The target is a DNA-binding MarR family transcriptional regulator from Nonomuraea.

Target sequence: MTIEAFERTLELAVLLGEEMERRLAADGLTPSRAQVLRELGRRGPLQQRELAGTLAVSARNITGLVDGLAATGFVTREPHPDDRRATLVTLTGRGTAAVRAMEEGRAAAAAALFEGMRPERLAAYAADLDVLLGNLRKA

Starting minibinder: SPFLPAFAPHAQGLFDKAKAGSKKALRQFKSAVRVMQQGFGVNTEEDVRKVFAPFKDEDAIKVATEVVRDN

All structures and binding outcomes here are computed predictions, not measurements.

## Step 1: Phe3 and Ala25

Q: With tyrosine in place of Phe3 and glycine in place of Ala25, is the minibinder predicted to bind less well?

A: No, better, and it becomes the baseline for further substitutions. Tyr3, in the binder's first helix, rests against target Leu136 and Ala139 as phenylalanine did, while position 25 makes no lasting contact. Binder Asn71 trades a hydrogen bond to target Ser32 for one to Asn61. These contacts don't clearly explain the gain.

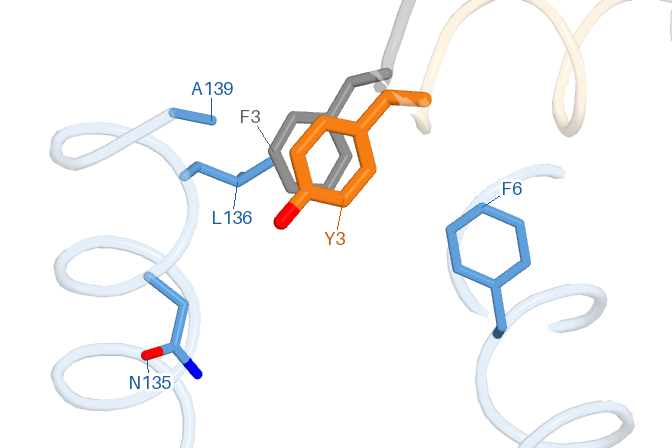
Tyrosine (orange) in place of Phe3 (gray), with target Phe6, Leu136 and Ala139 in blue. Throughout, dashed lines are the polar contacts of just the one model drawn; the text counts only contacts that most of the models share.

## Step 2: Phe7 and Val35

Q: Is isoleucine in place of both Phe7 and Val35 likely to strengthen binding?

A: Yes, likely, and both are kept. Ile7 holds target Leu10 but gives up Val14. On the binder's second helix, Ile35 meets target Ala13 and Val14, where valine only grazed Ala13. The pair may cover this hydrophobic patch more snugly.

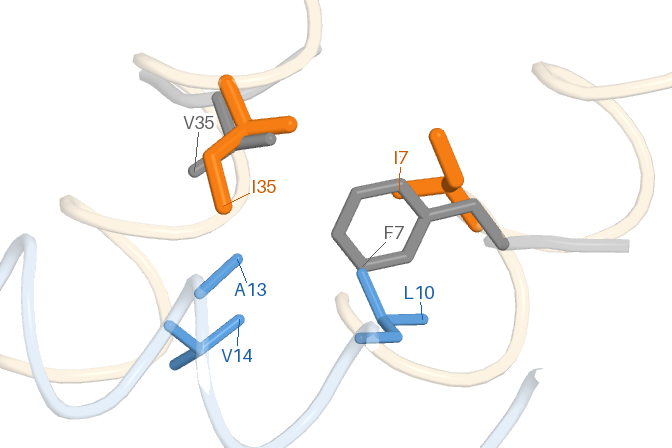
Isoleucines in place of Phe7 and Val35, beside target Leu10, Ala13 and Val14.

## Step 3: Gln38 and Phe40

Q: Phenylalanine in place of Gln38, tyrosine in place of Phe40: gain, loss or neutral?

A: A predicted loss, so the baseline stands. Gln38 only brushed target Ser32, whereas Phe38 lies against target Pro31 and Gln35. However, Tyr40 largely loses the packing against target Leu136, perhaps because its hydroxyl suits that nonpolar neighbor poorly.

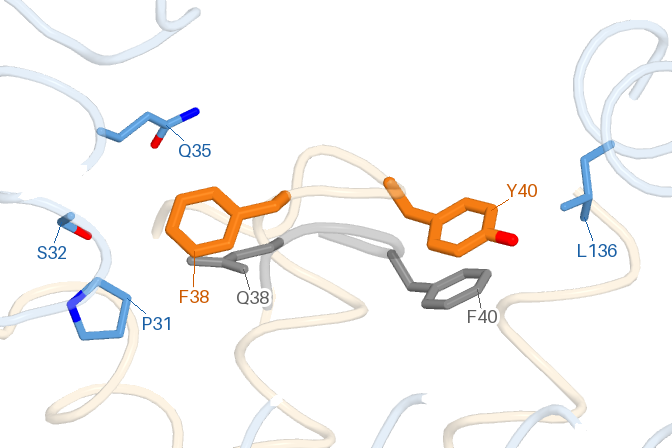
Phenylalanine in place of Gln38 and tyrosine in place of Phe40, with target Pro31, Gln35 and Leu136.

## Step 4: Ile7 and Lys24

Q: Could you tell me whether tyrosine in place of Ile7, with glutamine in place of Lys24, loses or gains affinity?

A: It loses much predicted affinity and is dropped. Ile7 sat against target Leu10, and Lys24 skimmed target Glu18. The variant has no reliable modelled placement, leaving the cause open.

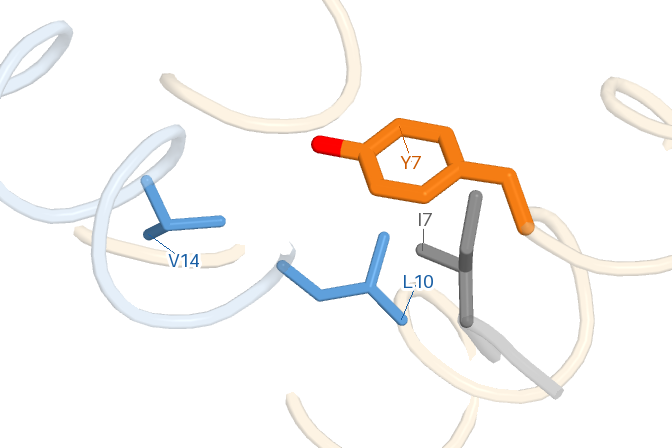
Tyrosine in place of Ile7, near target Leu10 and Val14.

## Step 5: Tyr3 and Ile7

Q: With phenylalanine in place of Tyr3 and leucine in place of Ile7, does the design bind less well?

A: Yes, less well by prediction, and neither stays. Phe3 retains target Leu136 and Ala139 and adds Phe6, but Leu7 hardly reaches target Leu10. Isoleucine, which branches closer to the backbone, may fit there better.

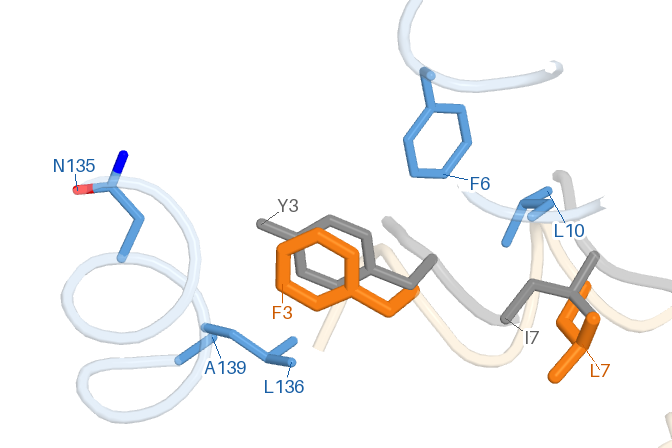
Phenylalanine in place of Tyr3 and leucine in place of Ile7, with target Phe6, Leu10 and Leu136.

## Step 6: Tyr3 and Arg27

Q: Are isoleucine in place of Tyr3 and glutamine in place of Arg27 likely to strengthen binding?

A: No, they probably weaken it greatly, and both are discarded. No dependable bound arrangement emerges. Removing either the ring beside target Leu136 or the charge paired with target Glu18 could be responsible.

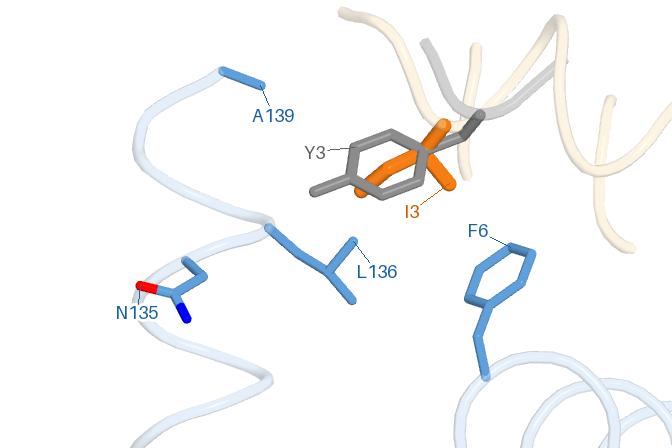
Isoleucine in place of Tyr3, near target Leu136 and Ala139.

## Step 7: Leu14 and Arg34

Q: How would you label isoleucine in place of Leu14 plus tyrosine in place of Arg34: gain, loss or neutral?

A: A computed gain, and both join the baseline. Position 14 still only grazes target Val14. Position 34 exchanges a salt bridge with target Glu21 for contact with Pro31, plausibly because aromatic rings sit well against proline. Binder Lys24 and Gln28 also settle against target Glu18, though Gln28 loses its hydrogen bond there.

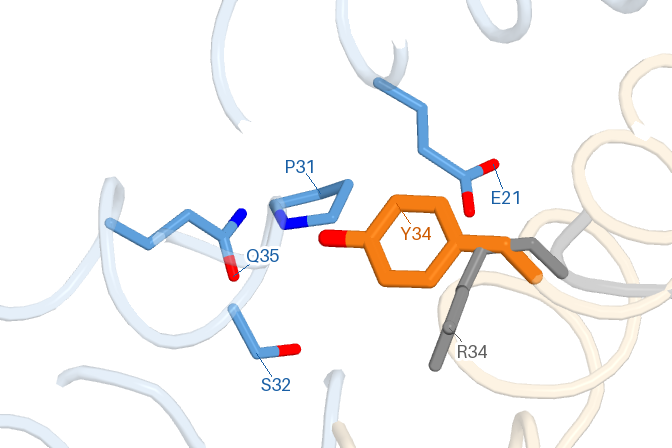
Tyrosine in place of Arg34, with target Glu21 and Pro31.

## Step 8: Ile7 and Arg69

Q: Would you tell me whether leucine in place of Ile7, with serine in place of Arg69, loses or gains affinity?

A: Predicted affinity falls sharply, so neither is kept. Leu7 still meets target Leu10, and position 69, in the binder's fourth helix, has no stable contact either way. Binder Lys24 slips off target Glu18, but that hardly explains so large a drop.

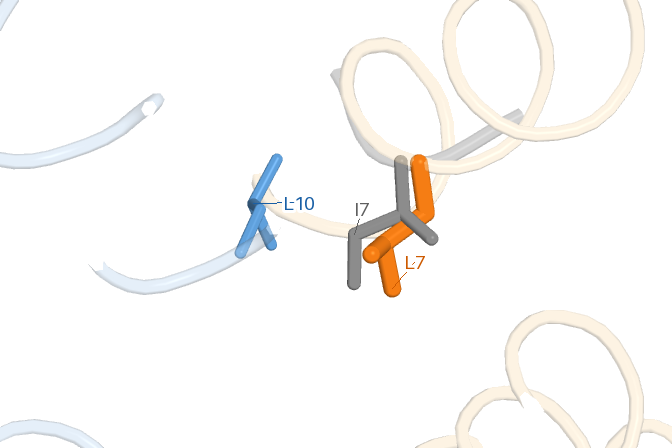
Leucine in place of Ile7, beside target Leu10.

## Step 9: Tyr3

Q: Does the design bind less well with proline in place of Tyr3?

A: Yes, far less well in the prediction, so tyrosine stays. The binder can no longer be placed with confidence. Proline removes the aromatic surface facing target Leu136 and Ala139 and may also distort the start of the binder's first helix.

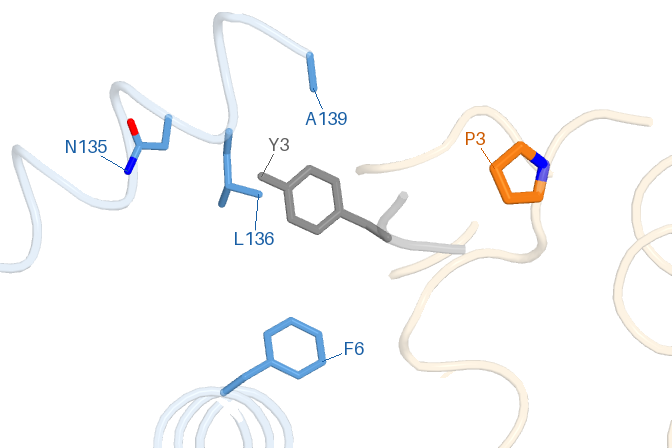
Proline in place of Tyr3, laid onto the baseline's pose near target Leu136 and Ala139.

## Step 10: Asp70

Q: Is serine in place of Asp70 likely to strengthen binding?

A: No, it probably weakens it, and aspartate remains. Asp70's backbone hydrogen-bonds to target Thr30, whereas Ser70 only skims target Thr30 and Leu65. The side chain may matter indirectly, by positioning the end of the binder's fourth helix.

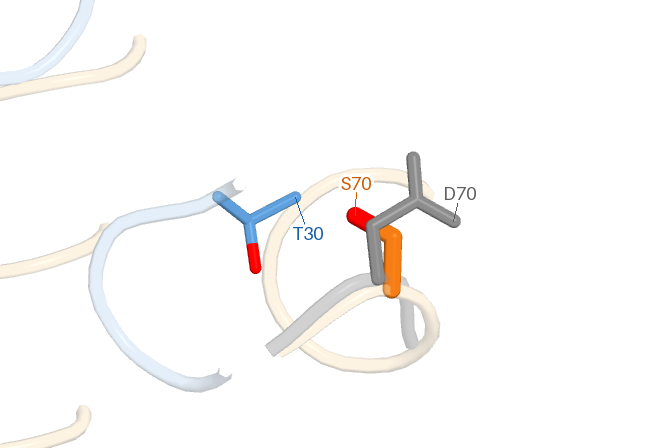
Serine in place of Asp70, beside target Thr30.

## Step 11: Arg27 and Gln38

Q: Lysine in place of Arg27, serine in place of Gln38: gain, loss or neutral?

A: A large predicted loss, leaving the baseline unchanged. Lys27 touches target Glu18 without arginine's salt bridge, and the shorter Ser38 loses the hydrogen bond to target Ser32. Preserving charge or polarity seems insufficient when reach and shape change.

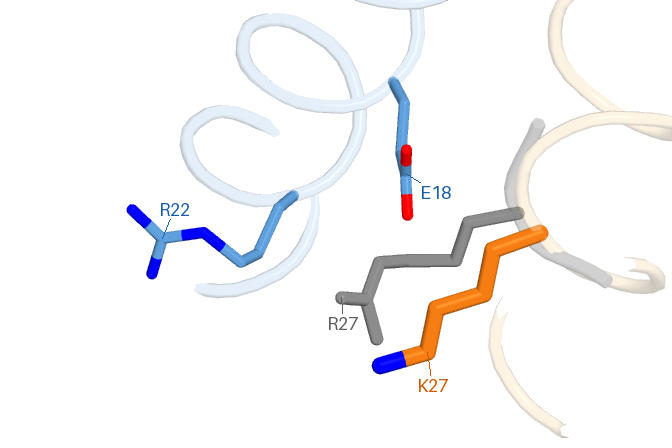
Lysine in place of Arg27, with target Glu18 and Arg22.

## Step 12: Tyr34 and Arg69

Q: Could you say whether lysine in place of Tyr34, with glutamate in place of Arg69, loses or gains affinity?

A: It loses modelled affinity heavily and is set aside. Lys34 forms a salt bridge with target Glu21 but abandons Pro31, again suggesting that the ring is worth more here. Glu69 makes no persistent contact, though its reversed charge could contribute.

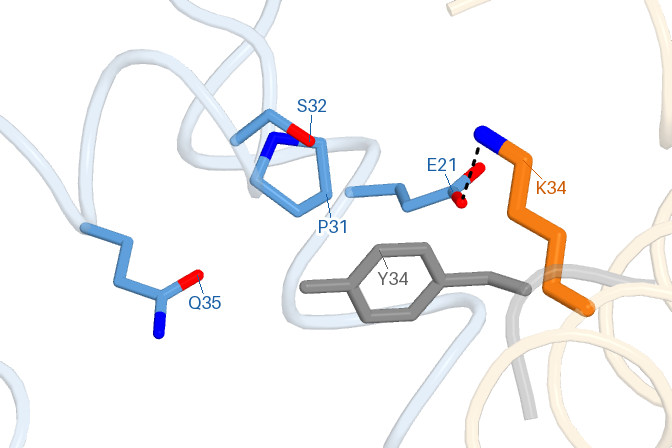
Lysine in place of Tyr34, near target Glu21 and Pro31.

## Step 13: Gln38

Q: Does the design bind less well with tyrosine in place of Gln38?

A: Yes, predicted binding is much weaker, so it is dropped. Tyr38 hydrogen-bonds to target Ser32, as glutamine did, and also to its backbone. Meanwhile, the backbone bond to target Thr30 passes from binder Asp70 to Asn71. Accommodating the hydroxyl may shift the binder's tail, but the contacts leave the size of the loss unexplained.

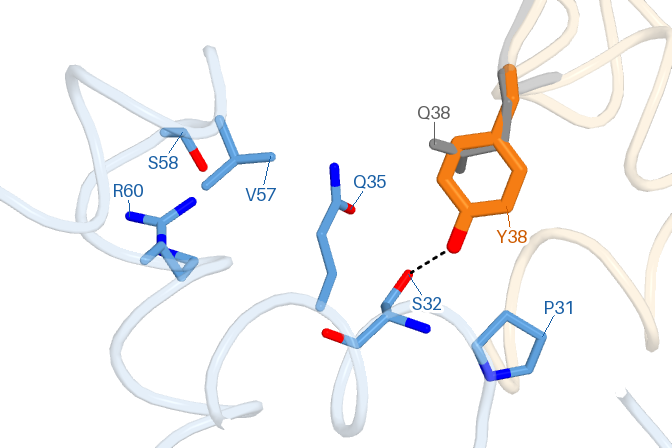
Tyrosine in place of Gln38, with target Pro31, Ser32 and Gln35.

## Step 14: Ala6 and Lys24

Q: Are valine in place of Ala6 and tyrosine in place of Lys24 likely to strengthen binding?

A: No, they probably weaken it severely, and neither stays. Val6 meets target Phe6 as alanine did. Tyr24 has little of lysine's contact with target Glu18, and binder Arg27 loses its salt bridge there, so poorer charge pairing may be the cost.

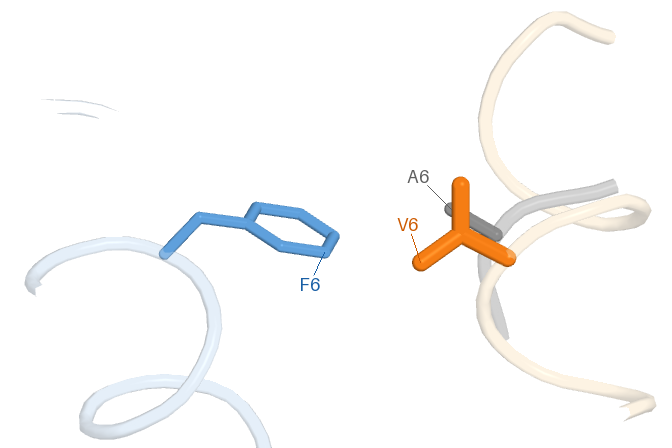
Valine in place of Ala6, beside target Phe6.

## Step 15: Ile14 and Lys24

Q: Is threonine in place of Ile14, with glutamate in place of Lys24, a gain, a loss or neutral?

A: A large computed loss, and both are discarded. With no trustworthy complex to inspect, the reasons are guesses: Glu24 may repel target Glu18, where lysine rested, and polar Thr14 may loosen the binder's own packing.

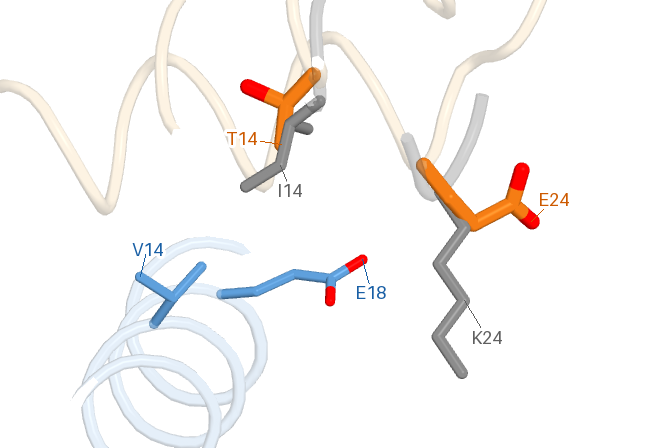
Threonine in place of Ile14 and glutamate in place of Lys24, near target Val14 and Glu18.

## Step 16: Arg27 and Ser31

Q: Can you tell me whether tyrosine in place of Arg27, with histidine in place of Ser31, loses or gains affinity?

A: Expected affinity drops steeply, so the baseline holds. Tyr27 spreads over target Glu18, Glu21 and Arg22 but cannot form a salt bridge. His31 hydrogen-bonds to target Glu21, giving up serine's bond to the backbone of target Val14. Its ring may be too bulky for so close an approach.

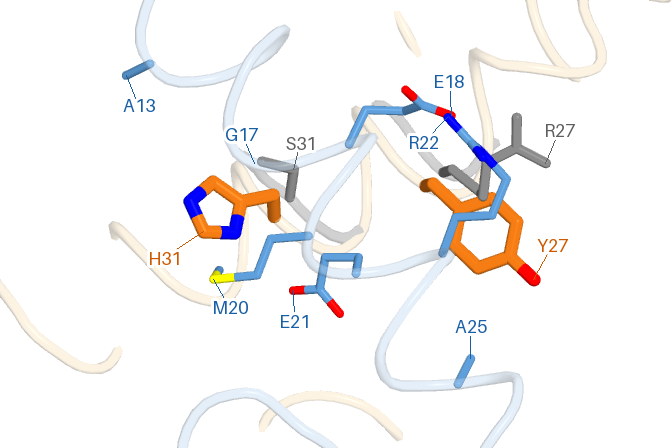
Tyrosine in place of Arg27 and histidine in place of Ser31, with target Gly17, Glu18, Glu21 and Arg22.

## Step 17: Ile7 and Val68

Q: With methionine in place of Ile7 and glycine in place of Val68, does the design bind less well?

A: Yes, far less well as modelled, and neither is kept. Met7 retains target Leu10, and Gly68 newly brushes target Ser32 and Leu65. Hydrogen bonds to target Thr30 and Ser32 give way to others at Gln35, perhaps because flexible glycine unsettles the binder's fourth helix.

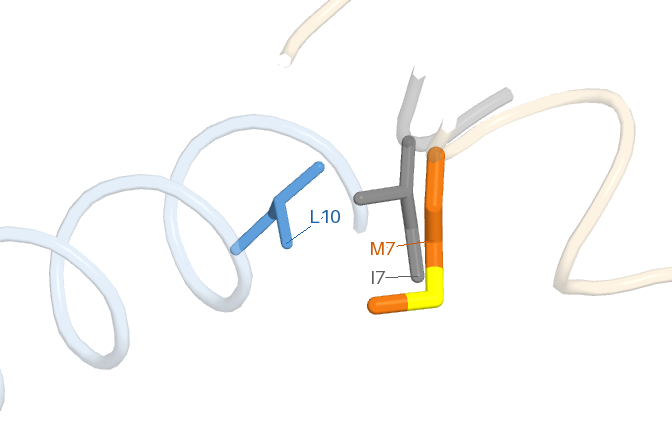
Methionine in place of Ile7, beside target Leu10.

## Step 18: Gln38

Q: Is phenylalanine in place of Gln38, on its own, likely to strengthen binding?

A: Yes, likely, and it is kept. Phe38 trades the hydrogen bond to target Ser32 for packing against Pro31 and Ser32, while binder Lys30 gains a salt bridge with target Glu21. This apparently outweighs backbone hydrogen bonds lost at the binder's tail. It also points to Tyr40 as the trouble in step 3, although the baseline has since changed.

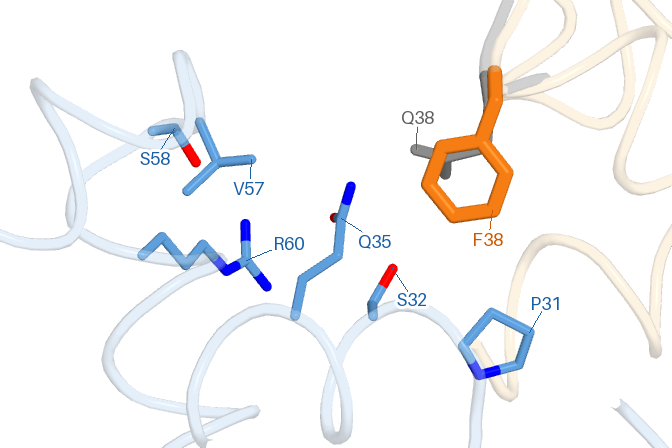
Phenylalanine in place of Gln38, with target Pro31, Ser32 and Gln35.

## What the predictions favor

Step 18 gives the best design, predicted to bind far better than the start. It carries Tyr3, Ile7, Ile14, Gly25, Tyr34, Ile35 and Phe38.

Final sequence: SPYLPAIAPHAQGIFDKAKAGSKKGLRQFKSAVYIMQFGFGVNTEEDVRKVFAPFKDEDAIKVATEVVRDN

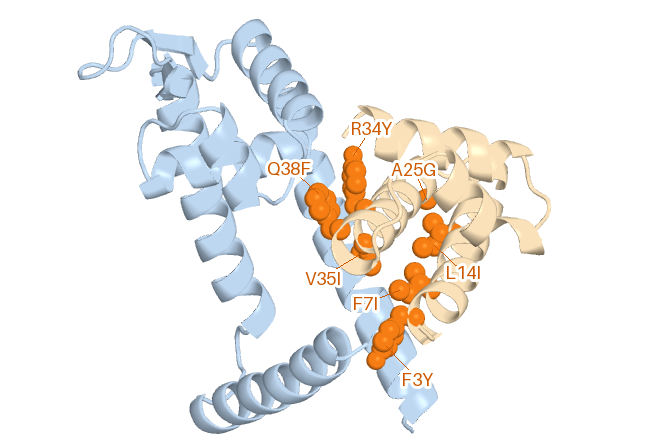
The final complex, with the target pale blue, the binder pale orange and substituted side chains as orange spheres.

Along the target's hydrophobic surface, the predictions favor an aromatic ring at binder position 3 against Leu136 and Ala139, and isoleucines at 7 and 35 against Leu10, Ala13 and Val14. Facing target Glu18 and Glu21, they favor the binder's positive Lys24, Arg27 and Lys30 and polar Gln28, with small Ser31 bonding to the target backbone. Around target Thr30, Pro31 and Ser32, they favor the rings of binder Tyr34 and Phe38 and hydrogen bonds from Asn71.

Single substitutions argue against proline at binder position 3, tyrosine at 38 and serine at 70. Paired ones, where blame is less certain, suggest avoiding replacements for Ile7, Lys24, Arg27 or Arg69, bulk at 31, tyrosine at 40 and glycine at 68.